The starting design is a helical minibinder of 93 residues, set against a peptidylamidoglycolate lyase sequence from Rotaria. All structures and binding effects here are model predictions, not experimental findings.

Target: MPHGLAVDREENLWLTDVGMHQVFKYSNGERILTLGESFVPGNDESHFCKPTDGVVSNDGSKIYVADRENGRIVCFDDEINDDDSDDETNENNQSQVKATIDHPLMRTVHAIHYDPIKHRLYAVSGRLRQSRAMGFTFSVHPESFGQLITT

Starting binder: SREPADFYALFKEAEDLPSKFIIALIFLAKLDLKAAAEAARYIERYESGEISARELKRKIREIARRSGRKSDPEISRFLQAFLAVLRERVRRH

The predicted pose of the binder on its target:
């Protein structure tokens, strides 16, 4: 079941699919990128477990995905339209988790919001085994990336 | 898909006021990015101690009311839930 939806500045659509454990990018109605393995959950650089939300940075260069059941937010560089026209498939660097944001108390990530003015990423962790919902604020400045600002 | 039930449950069961404010911010951002940007500025003032939790609640309610004038059923439902929780004392720990 699709969950998150984000539109980048080139009008591409980013969708998360909780059931498939995948994230997709569409351009002009055509799927041009697939992240994760269909119906295969995982917590590594090429898998997700129930990705439930996504947001795009203001300049469109980064996508953040709420990887719900892994309790992490994953960051990808969106560099698909590289201008190397004579190259091979160029698959060695694409579609990989570039960075992650986590916290011991953030056991799930239900939804996220990117604030481009203060370079913050807000997250909410859902209930897990009588844990109450918690809000988190992280820096996404390069020099302090992933540092907790508030809980 | 729409997530008003998920946000309402998370907001109702939030651990403390800062978490409730973050959940409200994320919900506003799904409906009205301009409202979310304004709410985020007031949340920062609350975090720094510049304004009280009571003042922040008032500002968020004002912001949400302006966004709700678009007659979106999801905004109206969230606003009703948000206002109901704000009338109760938020549990303290």

The binder lies across the target's strands. Helix 2 supplies the centre of the interface, resting I22 and I26 against target Y122 and its neighbours, while K30 pairs with target D53. Helix 1 and the following loop run past target A111, V124 and A133, and helix 3 faces the charged patch of D115, K118 and R120. Each variant is compared with the template, the best design so far.

## Position 7

The first change is F to Y at position 7, where the helix 1 phenylalanine leans on target A111. Against the template, this variant loses on predicted affinity. Y7 still meets A111 and new polar contacts appear elsewhere, but binder L10 comes away from target V124 and binder L25 from target H113. The hydroxyl may disturb the nonpolar fit.

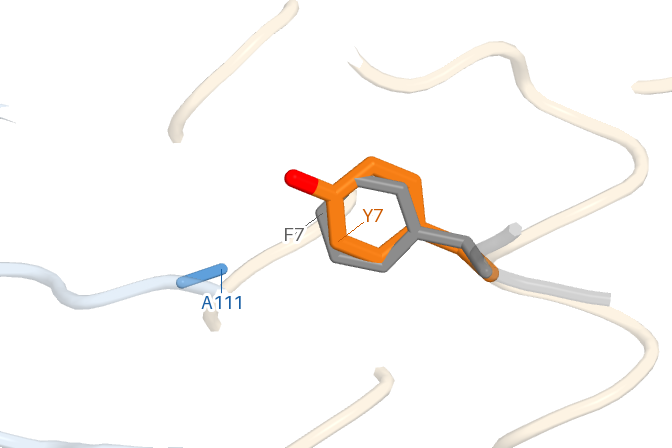
F to Y at position 7 beside target A111, with the old side chain gray, the new one orange and target residues blue. Each close-up shows one of several predicted models, with close polar atoms joined by dashes; the text goes by what most predictions agree on, which may be fewer bonds.

## Position 30

Next is K to L at position 30. This helix 2 lysine forms a salt bridge with target D53 and a hydrogen bond to the target's I112 backbone. Predicted binding is greatly weakened, and the variant cannot be placed reliably. Leucine can make neither interaction, so the amino group probably serves as an anchor.

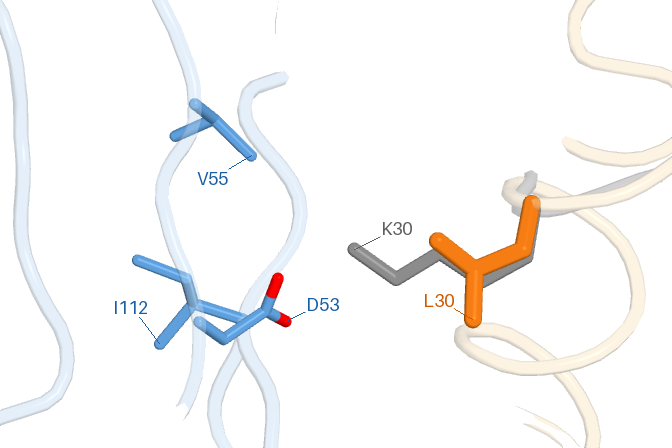
K to L at position 30, overlaid on the template's pose near target D53, V55 and I112.

## Position 41

In helix 3 we have R to D at position 41, whose arginine pairs with target D115 and touches I117. Versus the template, this variant is predicted to bind better, and it becomes the new template. D41 has no lasting contact, but binder E44 now forms a salt bridge with target K118 and no longer crowds the like-charged D115. That rearrangement may help, though the same bridge appeared with Y7, so it is an incomplete explanation.

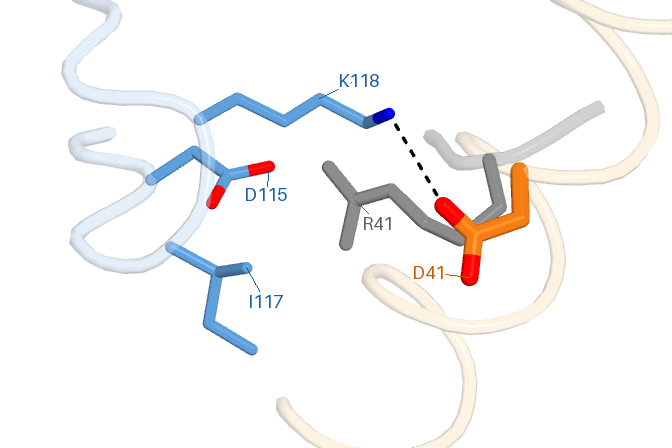
R to D at position 41, with target D115, I117 and K118.

## Positions 3, 6, 22 and 26

This variant combines E to M at position 3, D to E at position 6, and I to V at positions 22 and 26. E3 and D6 graze target H3 and L128, respectively. I22 covers target Y122, G135 and F136, while I26 spans A111, H113 and Y122 through V124.

For binding, the computed result is a large loss. The binder moves, V22 lets go of F136, V26 trades H113 and A123 for I112, and the backbone hydrogen bonds to target A133 disappear. The valines may underfill the core, although no change is isolated.

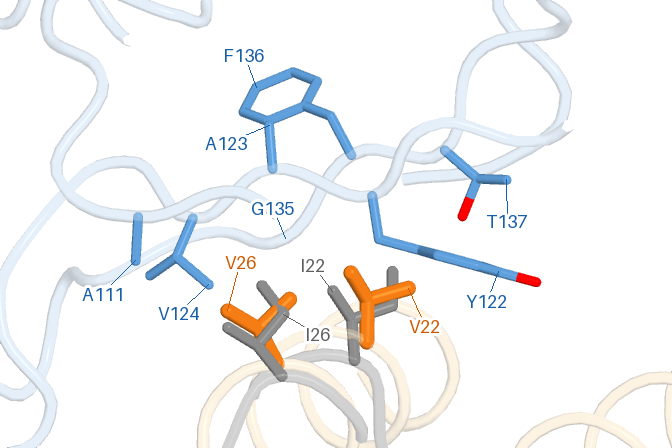
I to V at positions 22 and 26, with target A111, Y122, V124 and F136 among the residues shown.

## Positions 1, 10, 14 and 22

Here we have S to P at position 1, L to V at position 10, A to V at position 14 and I to V at position 22. S1 is free, L10 rests on target V124 and A133, A14 brushes A133, and I22 sits against Y122. Per the model, these changes probably lower affinity sharply. No dependable complex emerges. Shortening L10 and I22 is a plausible cause, but the blame cannot be divided.

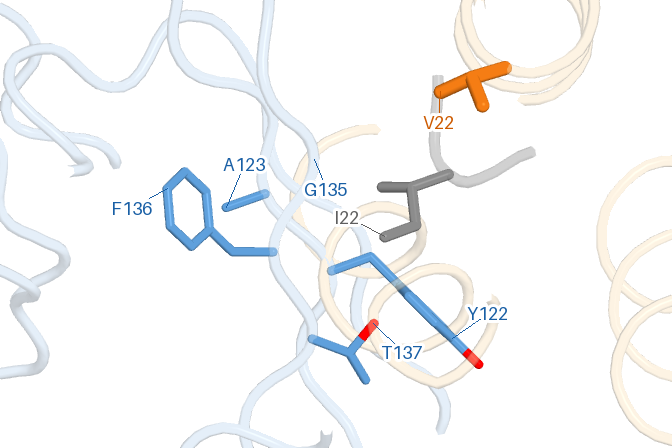
I to V at position 22, overlaid on the template's pose near target Y122, G135 and F136.

## Position 13

The change is E to A at position 13, where helix 1 makes a backbone hydrogen bond with target A133. Against the template, the variant loses heavily on predicted affinity. The binder settles differently, A13 is out of contact, and binder E15 and I22 lose their holds on target A133 and Y122, respectively. Alanine can make the same backbone bond, so the contacts do not explain why this happens.

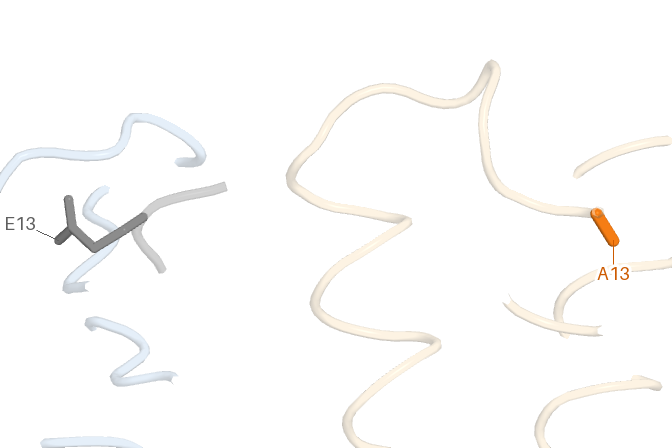
E to A at position 13, with the old binder overlaid on the new pose and no target residue near enough to draw.

## Position 18

Now comes P to Y at position 18, a helix 2 proline that skims target T151. The prediction is for much weaker binding. Y18 hydrogen-bonds to target T137 and lies against T150 and T151, but binder E15 leaves target A133 and M134, and binder I22 leaves F136. The ring may gain its contacts at its neighbours' expense, or proline may be shaping the start of the helix.

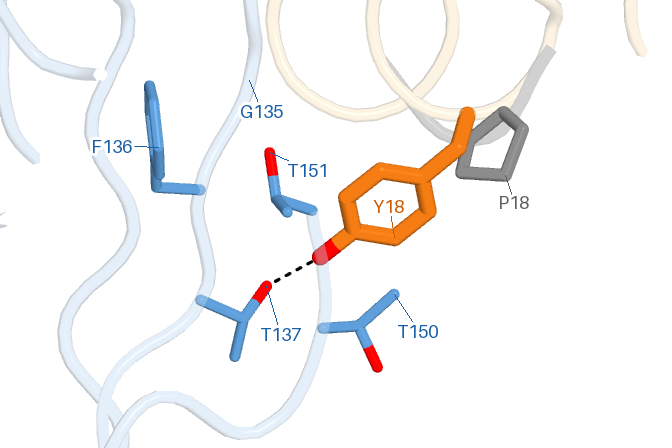
P to Y at position 18, with target F136, T137, T150 and T151 among the residues shown.

## Position 25

The change is L to W at position 25, where helix 2 meets target Y122. Versus the template, the variant is expected to bind far worse. W25 gains no partner beyond Y122, while binder L10 loses target V124 and the backbone bonds to A133 break. The bulky ring probably upsets the seating of helix 1.

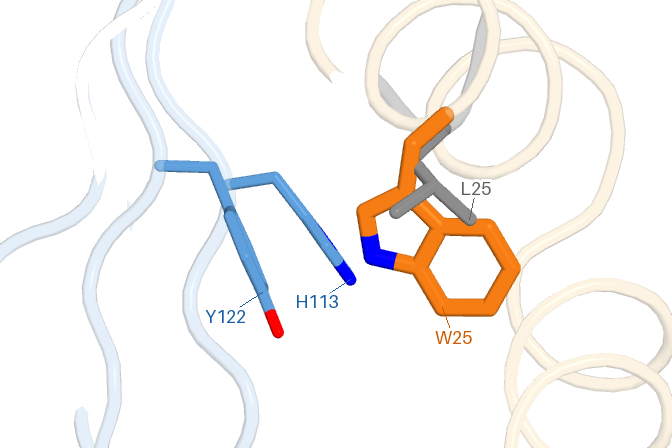
L to W at position 25, beside target H113 and Y122.

## Positions 2, 19, 23 and 40

This variant carries R to A at position 2, S to A at position 19, I to V at position 23 and A to M at position 40. R2 and A40 have no persistent partners. S19 touches target M134 and hydrogen-bonds to the G135 backbone, and I23 rests on V124. The modelled effect on binding is a large loss, with no trustworthy placement. Thinner packing at V124 could contribute, but the changes cannot be separated.

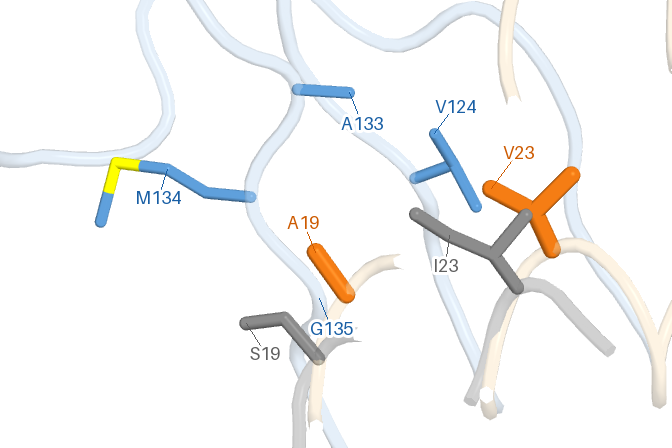
S to A at position 19 and I to V at position 23, with target V124, A133, M134 and G135.

## Position 19

Here S to A at position 19 stands alone, removing the hydroxyl that bonds to target G135. Per the model, it probably leaves affinity about unchanged, and the template keeps serine. A19 still touches target M134, and the binder's N-terminus picks up contacts with target D17 and V18. The hydrogen bond looks dispensable, so losing it is unlikely to explain the previous result by itself.

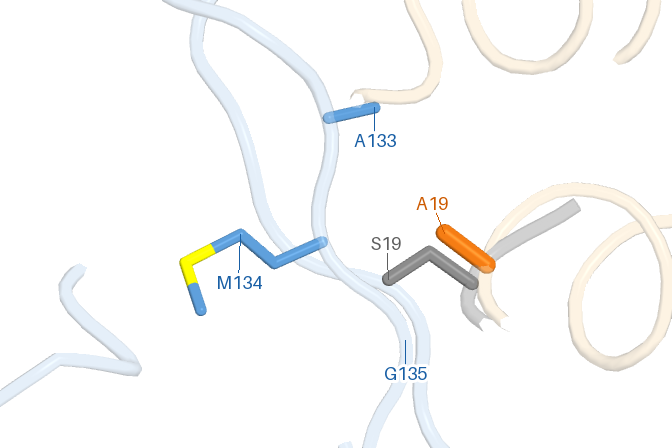
S to A at position 19, with target A133, M134 and G135.

## Position 10

The change is L to S at position 10, where leucine covers target V124 and A133. Against the template, this variant falls far behind on predicted affinity. S10 only grazes target L128 and A133, the binder is repositioned, and the backbone bonds to A133 go. A small polar side chain probably leaves this nonpolar patch unfilled.

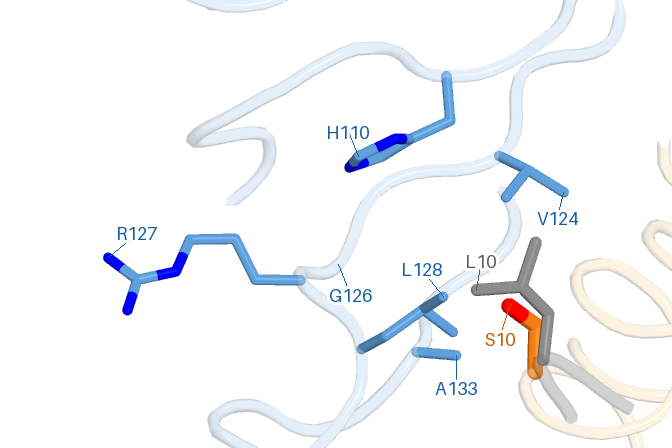
L to S at position 10, with target V124, L128 and A133 among the residues shown.

## Positions 1, 3, 22 and 47

We now have S to T at position 1, E to Q at position 3, I to S at position 22 and E to Q at position 47. S1 is free, E3 skims target H3, I22 covers Y122, G135 and F136, and E47 touches T151. Computed binding is much weakened, and the complex is uncertain. Serine in the nonpolar core is the likeliest cause, though it is not tested alone.

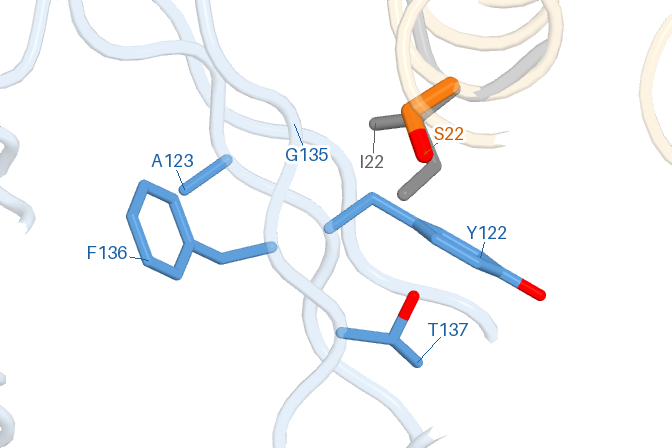
I to S at position 22, overlaid on the template's pose near target Y122, G135 and F136.

## Positions 10, 15, 19 and 44

This variant has L to I at position 10, E to K at position 15, S to A at position 19 and E to Q at position 44. L10 rests on target V124 and A133, E15 meets A133 and M134, S19 meets M134 and G135, and E44 pairs with K118. Versus the template, it is predicted to bind far worse, and no convincing arrangement is found. Since A19 was tolerated alone, suspicion falls on the altered branching at 10, the reversed charge at 15 or the lost salt bridge.

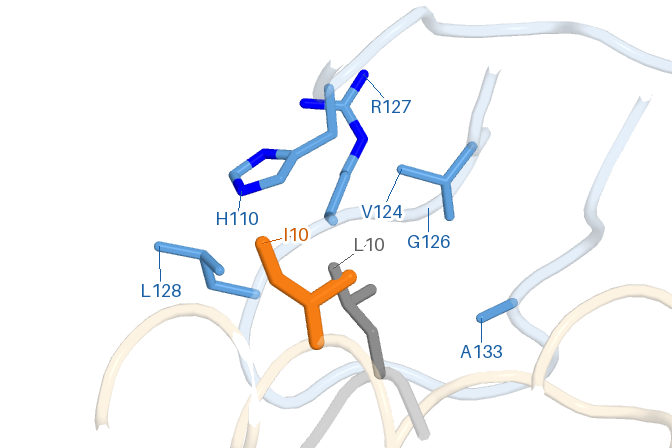
L to I at position 10, overlaid on the template's pose near target H110, V124 and A133.

## Positions 6, 10, 13 and 40

The changes are D to E at position 6, L to F at position 10, E to A at position 13 and A to S at position 40. D6 brushes target L128, L10 covers V124 and A133, E13 bonds to the A133 backbone, and A40 is free. For binding, the predicted result is a gain, and this variant becomes the template.

F10 keeps the leucine's partners and extends to target H110, G126 and L128. A13 lies against S131 and R132, S40 hydrogen-bonds to K118, and E6 remains peripheral. Binder R2 also bonds to target T52. Fuller coverage by the ring is an attractive explanation, but the credit belongs to the set. A13, costly alone, is accommodated in this company.

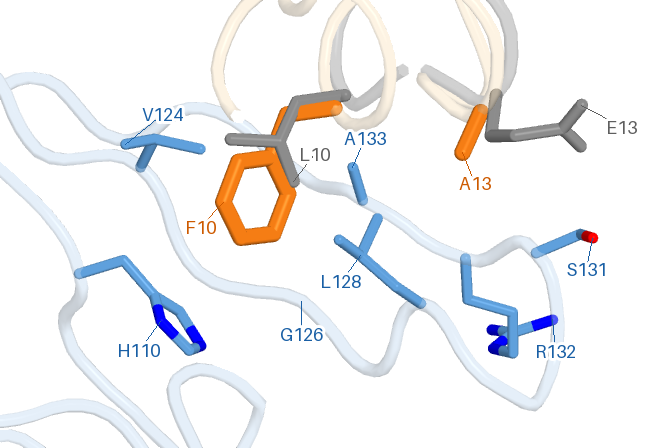
L to F at position 10 and E to A at position 13, with target H110, V124, L128, S131, R132 and A133 among the residues shown.

## Positions 19, 25, 29 and 30

Helix 2 receives S to Y at position 19, L to Y at position 25, A to Y at position 29 and K to W at position 30. The old residues meet target M134 and G135, Y122, H113, and D53 and I112, respectively. Per the model, these changes probably lower affinity greatly, and the binder has no reliable placement. Crowding and loss of the lysine anchor both fit the earlier single changes at 25 and 30.

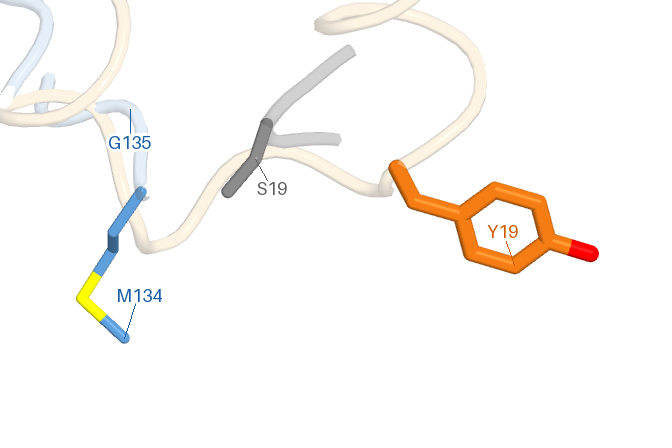
S to Y at position 19, overlaid on the template's pose near target M134 and G135.

## What the target wants

The best design carries E6, F10, A13, S40 and D41. It is predicted to bind far better than the start, with a confidently modelled interface.

Final binder: SREPAEFYAFFKAAEDLPSKFIIALIFLAKLDLKAAAEASDYIERYESGEISARELKRKIREIARRSGRKSDPEISRFLQAFLAVLRERVRRH

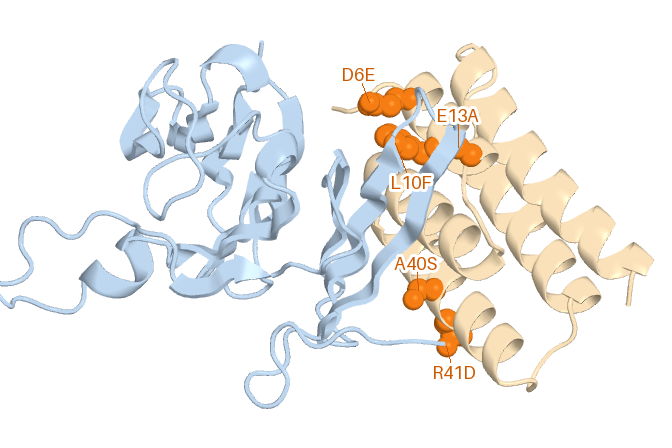
The final complex, with the target pale blue, the binder pale orange and side chains that differ from the start as orange spheres.

The predictions favor a nonpolar core with polar anchors at its edges. Binder position 10 suits a large hydrophobic side chain over target V124 and A133, and position 7 prefers phenylalanine to tyrosine beside A111. I22, I23 and I26 are best retained against the strands around target Y122 and V124, although that evidence comes only from combined changes.

At the edges, the predictions favor binder K30 reaching target D53 and the I112 backbone, aspartate over arginine at 41, and E44 and S40 facing target K118. Position 19 accepts serine or alanine. They disfavor shrinking the core residues, removing the charge at 30, adding bulky rings at 18 or 25, and introducing alanine at 13 without its accompanying changes.